Client: My minibinder covers a patch of two helices, nearby loops and a bit of strand on lactate dehydrogenase from Epilithonimonas.

The target sequence is: MKVIIYNISQDTKKSLALLNRKKHKITIITDPLKDNNMHFSDEKDAVICDETSISPSIVGKLNSFGVKYLILRSMKQLPLQLANSEYHGLKCSKIEIDDSGSEAFQMIKILDAWQAESMT

The starting binder is: SNEDGLTKEEQADRAFAIGMRVLNAMLAARATGAKPDPSLAPAIEAYFDKFARGEGTLRDLQQYGDLVIKSKSIEASNRFKQVVIDYMAKLQ

Folding the sequences together gives this model.
């Protein structure tokens, strides 16, 4: 899948490069998702960003860009493993902001599952 | 050494699968509120030290992951994921 990721640490970026194993085309933007940089999400399949960056307006624009999948990075401990859910026409999942290794594993887990689902 | 004639790519695939299995088991344990078992900490620390010295094998990684799952320790699981990433980095 074509994936764009906003506002992750350099350590998470390094871990993703190893765990991705050339499966997804990953673009990384060092700044948080904002109105002035969200155009980079045009024609991407999946967006990963901070939960605090999301609003109804931003989700509407992501949908108009053809984005199908959204991973939200959350500061809070998640009491439940997030399954696929729908959020304004996007498939959405949440991950906990944690150490860089755990965060990268969760991103790849979700992306791999969505890619496999779309191929069936 | 190359474990039983596995390529670096095959070793990396297996290490990734071990890491993912531990992630999934720990997410399930966390959802049920399972409590950690501190009695496994000495064995877990011995494996961590073996990998920190660069002496861990893929078989060691499997056994280490099994202990982490049994321990229900979130802290041990987070360290383990980094050990897997470091193991895969050395295969590059």
């Amino acid at each position: 899948m074509k994936v764009i990721i906003y506002n992750i640490s350099q350590d998470t970026k390094k871990s993703l490069a190893l765990l991705n194993r050339k499966k997804h085309k990953i673009t990384i933007i060092t700044d948080p998702l904002k109105d002035n940089n969200m155009h980079f999400s045009d024609e991407k399949d999946a967006v990963i960003c901070d939960e605090t960056s999301i609003s109804p307006s931003i989700v509407g624009k992501l949908n108009s860009f053809g984005v199908k999948y959204l991973i939200l990075r959350s500061m809070k401990q998640l009491p439940l493993q997030l399954a696929n859910s729908e959020y304004h026409g996007l498939k959405c999942s949440k991950i906990e902001i944690d150490d860089s290794g755990s965060e990268a594993f969760q991103m790849i887990k979700i992306l791999d599952a969505w890619q496999a689902e779309s191929m069936t | 050494s190359n474990e039983d004639g596995l390529t670096k790519e095959e070793q990396a695939d297996r290490a990734f699968a071990i890491g993912m299995r531990v992630l999934n088991a720990m997410l399930a344990a966390r959802a049920t509120g399972a409590k950690p078992d501190p009695s496994l900490a000495p064995a877990i620390e011995a494996y961590f030290d073996k990998f920190a010295r660069g002496e861990g094998t893929l078989r060691d990684l499997q056994q280490y992951g099994d202990l982490v799952i049994k321990s229900k320790s979130i802290e041990a699981s987070n360290r383990f994921k980094q050990v897997v990433i470091d193991y895969m980095a050395k295969l590059q």

What meets that surface?

Consultant: The binder's first and fourth helices. Their nonpolar side chains cover target L18, L19, F105 and I108, while binder D13 and R30 form salt bridges with target R21 and E96. Every structure here is computed, and every effect comes from comparing modelled interfaces, with nothing measured. Each variant is judged against the working design, meaning the best so far, and its substitutions carry forward only if it ranks higher.

Client: What does D4->E/N78->L do? Binder D4 has no steady contact, and N78 rests against target D99.

Consultant: It underperforms in silico. E4 still finds no partner, and L78 only grazes target D99 and S102, while binder L23 loses target F105 and K109. Leucine may be a poor match for such a polar loop.

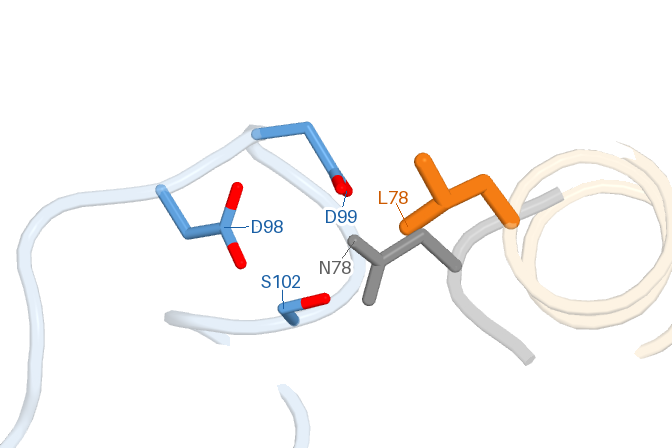
N78->L is shown beside target D98, D99 and S102, with the old side chain gray, the new one orange and target residues blue. Each close-up shows one of several predicted models, with close polar atoms joined by dashes; the text counts only contacts that most of the models share.

Client: And M20->R/R30->S? Binder M20 lies on target F105 and K109, while R30 pairs with target E96 and hydrogen bonds to the backbone of target L78.

Consultant: That ranks far lower, and the binder has no reliable placement. Plausibly, a positive charge is unwelcome beside target K109 and serine cannot replace the salt bridge, but the two effects can't be separated.

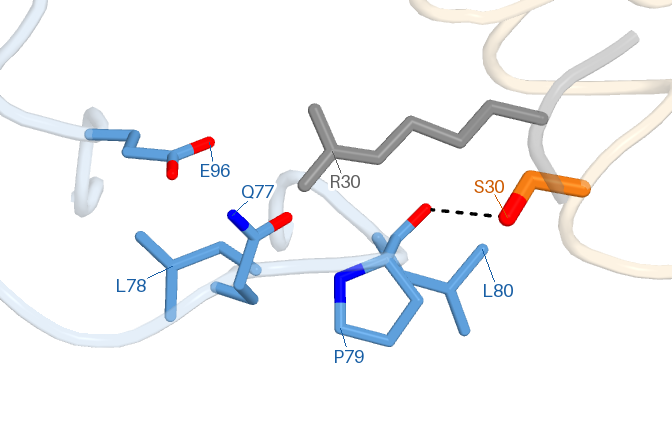
R30->S is shown with target Q77, L78, L80 and E96.

Client: How about Q11->L/F16->L? Binder Q11 has no regular partner, and F16 contacts target L19 and I108.

Consultant: This variant outperforms the start by a wide margin in silico and becomes the working design. L16 sits against target L19 and R21, and binder M20 now reaches target I108. The smaller side chain may leave room for the methionine. L11 stays off the target, though it could contribute indirectly.

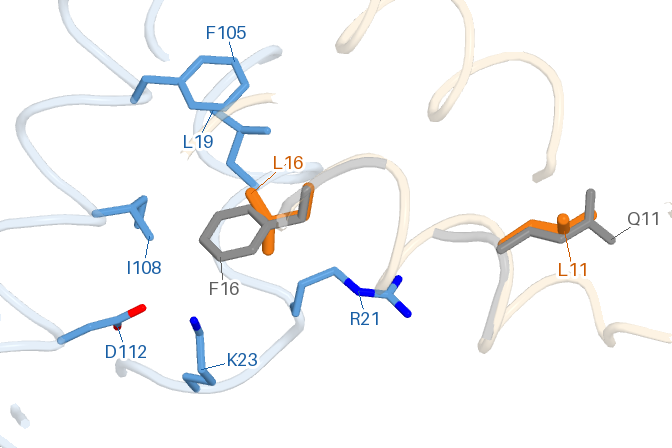
F16->L and Q11->L appear with target L19, R21, F105 and I108.

Client: Take E9->K/L23->R. Binder E9 now holds target R21 through a salt bridge and a backbone hydrogen bond, and L23 lies across target F105, Q106 and K109.

Consultant: The pair is predicted to be very harmful, leaving the binding arrangement uncertain. Both substitutions put positive charge where a positive target residue was close by, so repulsion is a reasonable guess.

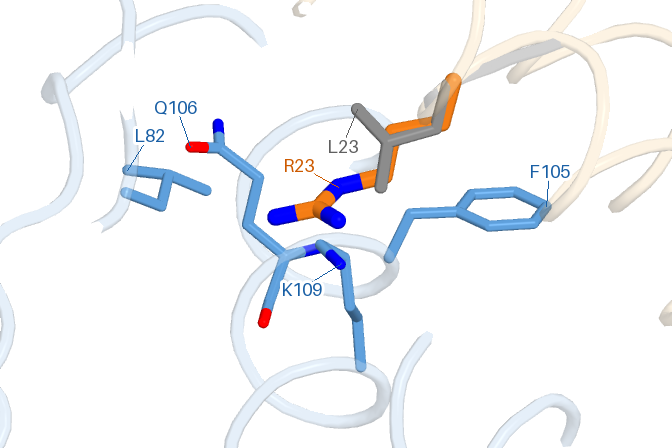
L23->R is laid onto the earlier pose, beside target F105, Q106 and K109.

Client: What about L27->K/R30->N, where binder L27 touches target K109 and R30 pairs with target E96?

Consultant: It ranks much lower. K27 forms salt bridges with target E96 and D98, but N30 has no lasting contact and the binder shifts. Binder D13 loses target R21 and ends up near the like-charged target D112. The new bridges seem to come at the expense of the opposite end.

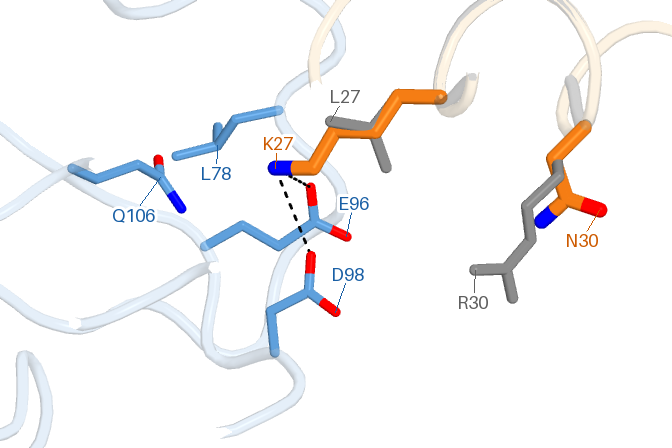
L27->K/R30->N is shown near target E96 and D98, with the old binder laid onto the new pose.

Client: And E9->Y/R30->A? Those binder residues form salt bridges with target R21 and E96, respectively.

Consultant: The variant ranks lower. Y9 keeps the backbone hydrogen bond and leans on target R21, while A30 touches target L80. Nonpolar contact apparently doesn't make up for the lost charge pairs.

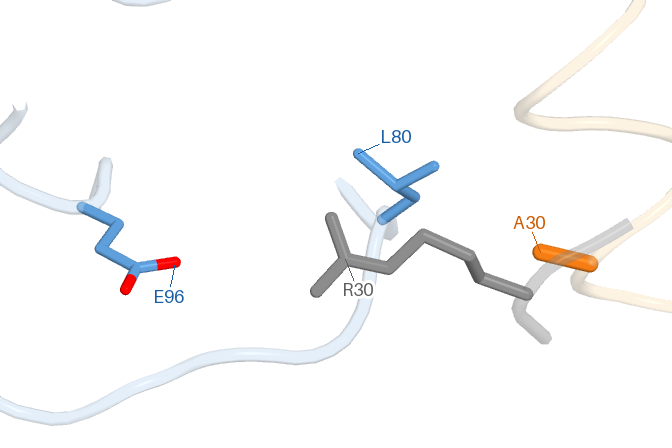
R30->A is shown with target L80 and E96.

Client: How does R30->H/N78->H fare? Binder R30 has its bridge to target E96, and N78 lies against target D99.

Consultant: In silico, it underperforms. H30 has no stable partner, and H78 only brushes target D98 and S102. Histidine is shorter than arginine and mostly neutral, so it probably cannot stand in opposite target E96.

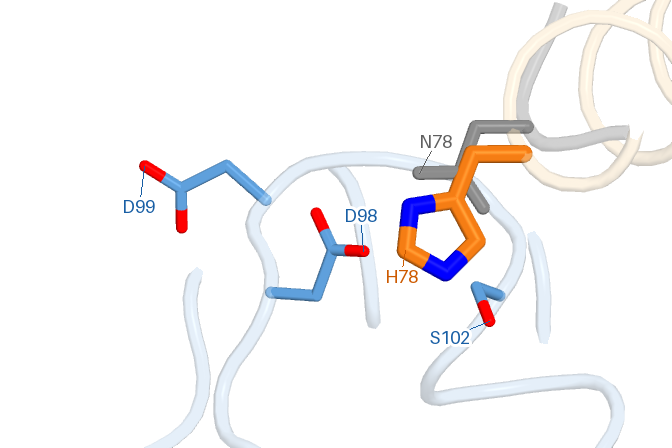
N78->H is shown with target D98, D99 and S102.

Client: Consider R30->I/Q92->W. Besides that same bridge to target E96, it involves the binder's terminal Q92, which rests on target L18.

Consultant: This is predicted to be harmful. I30 settles against target L80, and W92 leaves target L18 and scarcely reaches target R21. Larger hydrophobic surfaces seem not to repay the contacts given up.

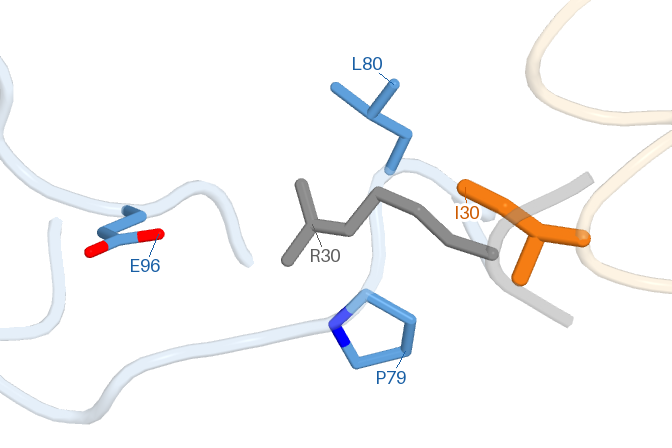
R30->I is shown with target P79, L80 and E96.

Client: What happens with L16->F/A52->E? Binder L16 contacts target L19 and R21, while A52, in the second helix, has no steady contact.

Consultant: It ranks below the working design. F16 returns to target L19 and I108, and binder M20 loses I108 again. Since E52 stays off the target, this supports the idea that the ring competes with the methionine, without proving it.

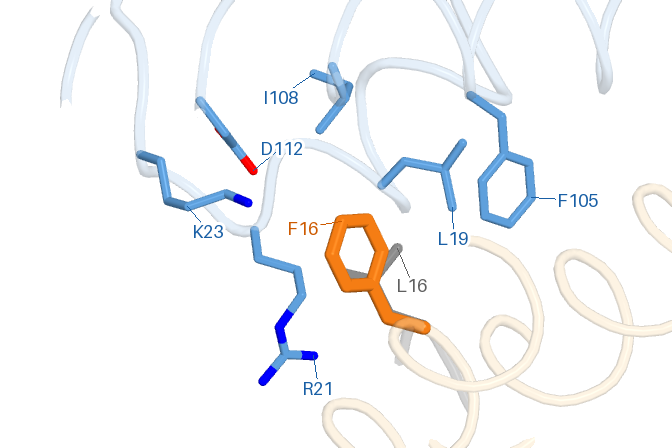
L16->F is shown among target L19, R21, F105 and I108.

Client: And A12->G/M88->F? Binder A12 just grazes target R21, and M88 sits on target L19.

Consultant: The prediction is that they do considerable harm. F88 spreads over target L18, L19 and R21, and G12 still grazes R21, but binder E9 loses its salt bridge there. The ring may disturb that arginine, or glycine may weaken the helix.

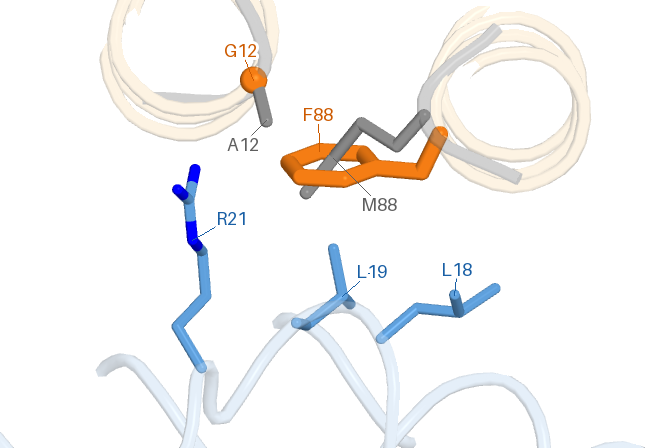
M88->F and A12->G appear with target L18, L19 and R21.

Client: What about M26->K/K81->M? Binder M26 has no regular partner, and K81 lies against target S102 and F105.

Consultant: This one ranks higher, so both substitutions join the working design. K26 forms a salt bridge with target D98 and a hydrogen bond with target S102. M81 keeps the lysine's contacts, and binder L16 gains target F105. Positive charge probably suits the acidic loop, and an uncharged chain the aromatic ring, though neither can take sole credit.

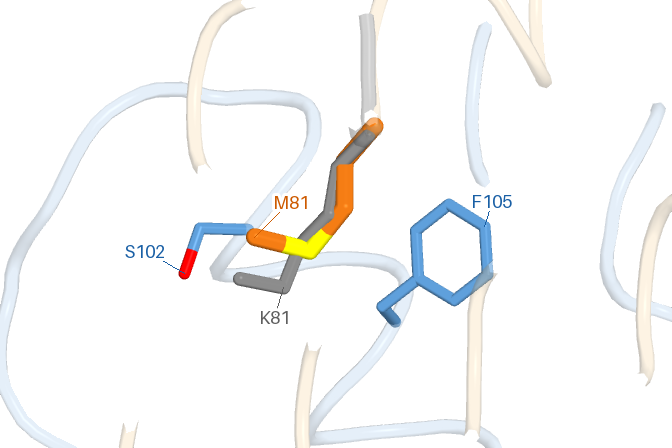
K81->M is shown with target S102 and F105.

Client: How about G19->T/Q92->T? Binder G19 is in faint contact with target F105, and Q92 rests on target L18.

Consultant: It underperforms badly in silico. T19 presses on target F105, while T92 hardly reaches target L18. Binder L16, M20 and L23 lose target L19, I108 and K109, respectively, suggesting that a side chain at position 19 props the helix away.

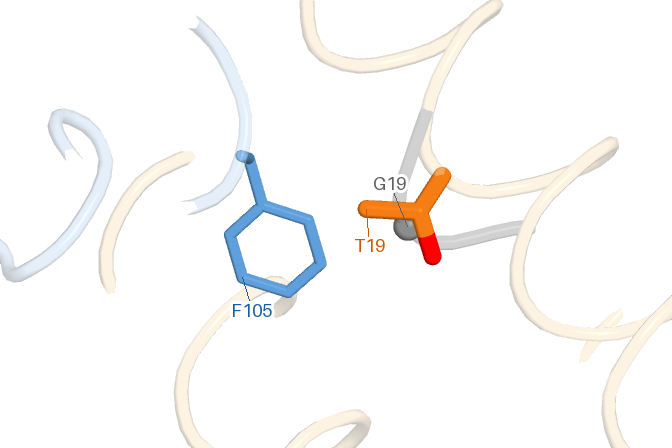
G19->T is shown against target F105.

Client: And M20->E/Q82->L? Binder M20 spans target F105, I108 and K109, while Q82 skims target S100 and G101.

Consultant: That ranks far lower. E20 makes a salt bridge with target K109 but gives up F105 and I108, and L82 remains marginal. The charge pair is probably poor compensation for leaving that nonpolar surface uncovered.

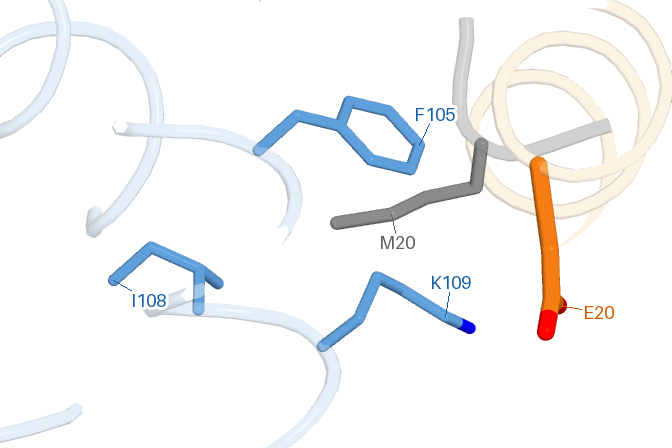
M20->E is shown with target F105, I108 and K109.

Client: Consider A12->Y/M88->D. Binder A12 lightly touches target R21, and M88 covers target L19.

Consultant: A large drop in rank follows. Y12 lies against target R21, which loses its hydrogen bond from binder E9 and its bridge to binder D13. D88 barely reaches target L19. Tyrosine may crowd out the arginine's partners, and aspartate is short and charged for a leucine surface.

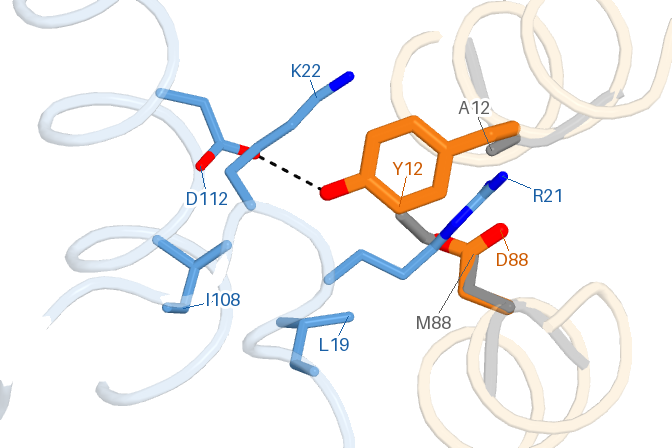
M88->D and A12->Y appear near target L19, R21 and K22, with the old binder laid onto the new pose.

Client: What does L23->Y/N78->E do? Binder L23 contacts target F105, Q106 and K109, while N78 now hydrogen bonds to target D98 and touches target D99.

Consultant: It is predicted to be strongly harmful. Y23 keeps the leucine's contacts and adds a hydrogen bond to target Q106, but E78 brings negative charge close to both aspartates. Repulsion is a likely cause, although the bulkier tyrosine could also explain why binder M20 loses target I108.

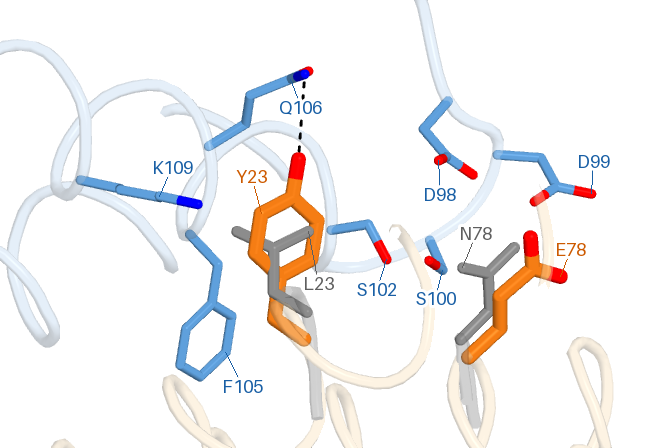
L23->Y/N78->E is shown with target D98, D99, F105, Q106 and K109.

Client: And R30->N/V84->W? Binder R30 touches target Q77 and pairs with target E96, and V84 sits on target F105.

Consultant: It falls far down the ranking, with no dependable model of the complex. Asparagine cannot supply the charge pair, and tryptophan may be too large for the valine's space, but there are no trustworthy contacts to check.

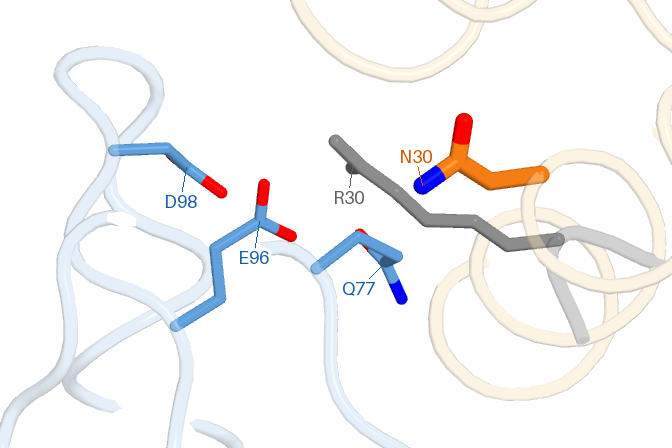
R30->N is shown with target Q77, E96 and D98.

Client: How about D13->Y/I85->F? Binder D13 pairs with target R21, and I85 nestles among target S15, L19, G101 and F105.

Consultant: In silico, it underperforms heavily. Y13 has no steady partner, and F85 touches target S15 and L18, abandoning the rest of that hollow. The ring probably fits poorly between the target's helices, and the lost salt bridge may add to the cost.

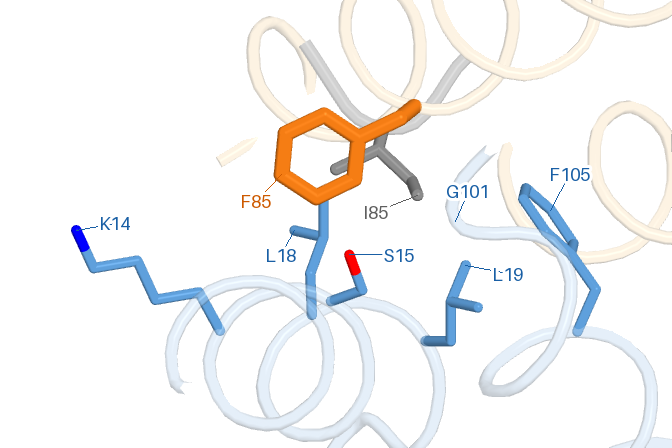
I85->F is shown with target S15, L18, L19, G101 and F105.

Client: What about L16->Y/N24->S? Binder L16 lies on target L19 and F105, and N24 hydrogen bonds to target K109.

Consultant: The variant ranks lower. S24 keeps that hydrogen bond. Y16 trades target F105 for I108, retains L19, and hydrogen bonds to target K23 and D112. The contacts don't clearly explain the decline, though phenylalanine here also accompanied a lower rank.

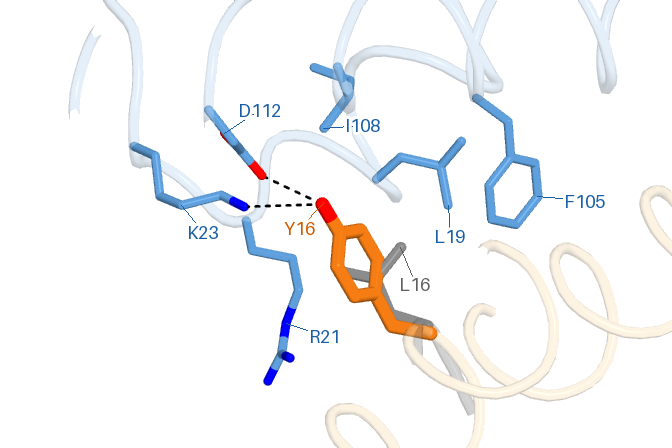
L16->Y is shown with target L19, K23, F105, I108 and D112.

Client: Which design comes out best overall?

Consultant: The one carrying Q11->L/F16->L/M26->K/K81->M, which ranks far higher than the start and has a confidently predicted interface.

Its sequence is: SNEDGLTKEELADRALAIGMRVLNAKLAARATGAKPDPSLAPAIEAYFDKFARGEGTLRDLQQYGDLVIKSKSIEASNRFMQVVIDYMAKLQ

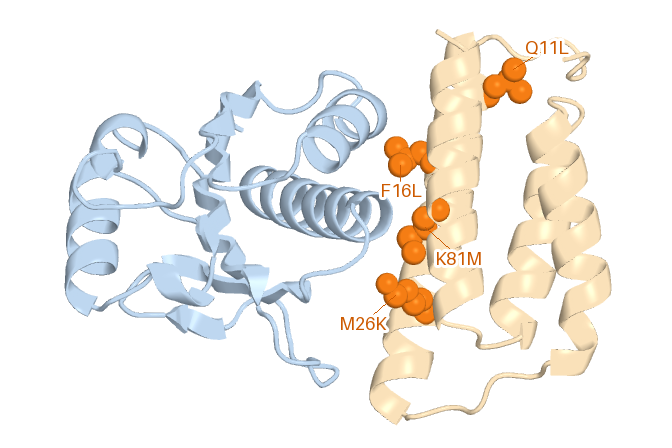
The final complex has the target in pale blue and the binder in pale orange, with side chains that differ from the start as orange spheres.

Client: So what does this target want from a binder?

Consultant: The predictions favor moderately sized, nonaromatic hydrophobic side chains over target L19, F105 and I108. Binder L16, M20, L23, M81, V84, I85 and M88 supply that core, with little bulk at binder positions 12 and 19.

Around it, they favor matching the target's charges: binder E9 and D13 near target R21, K26 opposite target D98, and R30 opposite target E96. Every variant replacing binder R30 ranks lower. A small neutral amide at binder position 78 suits the acidic loop, and binder Q92 maintains contact with target L18.

Since substitutions come in pairs, the individual preferences are inferences. Still, the predictions argue against charges or large rings in the core, like charges facing each other, and new contacts gained by displacing the existing ones.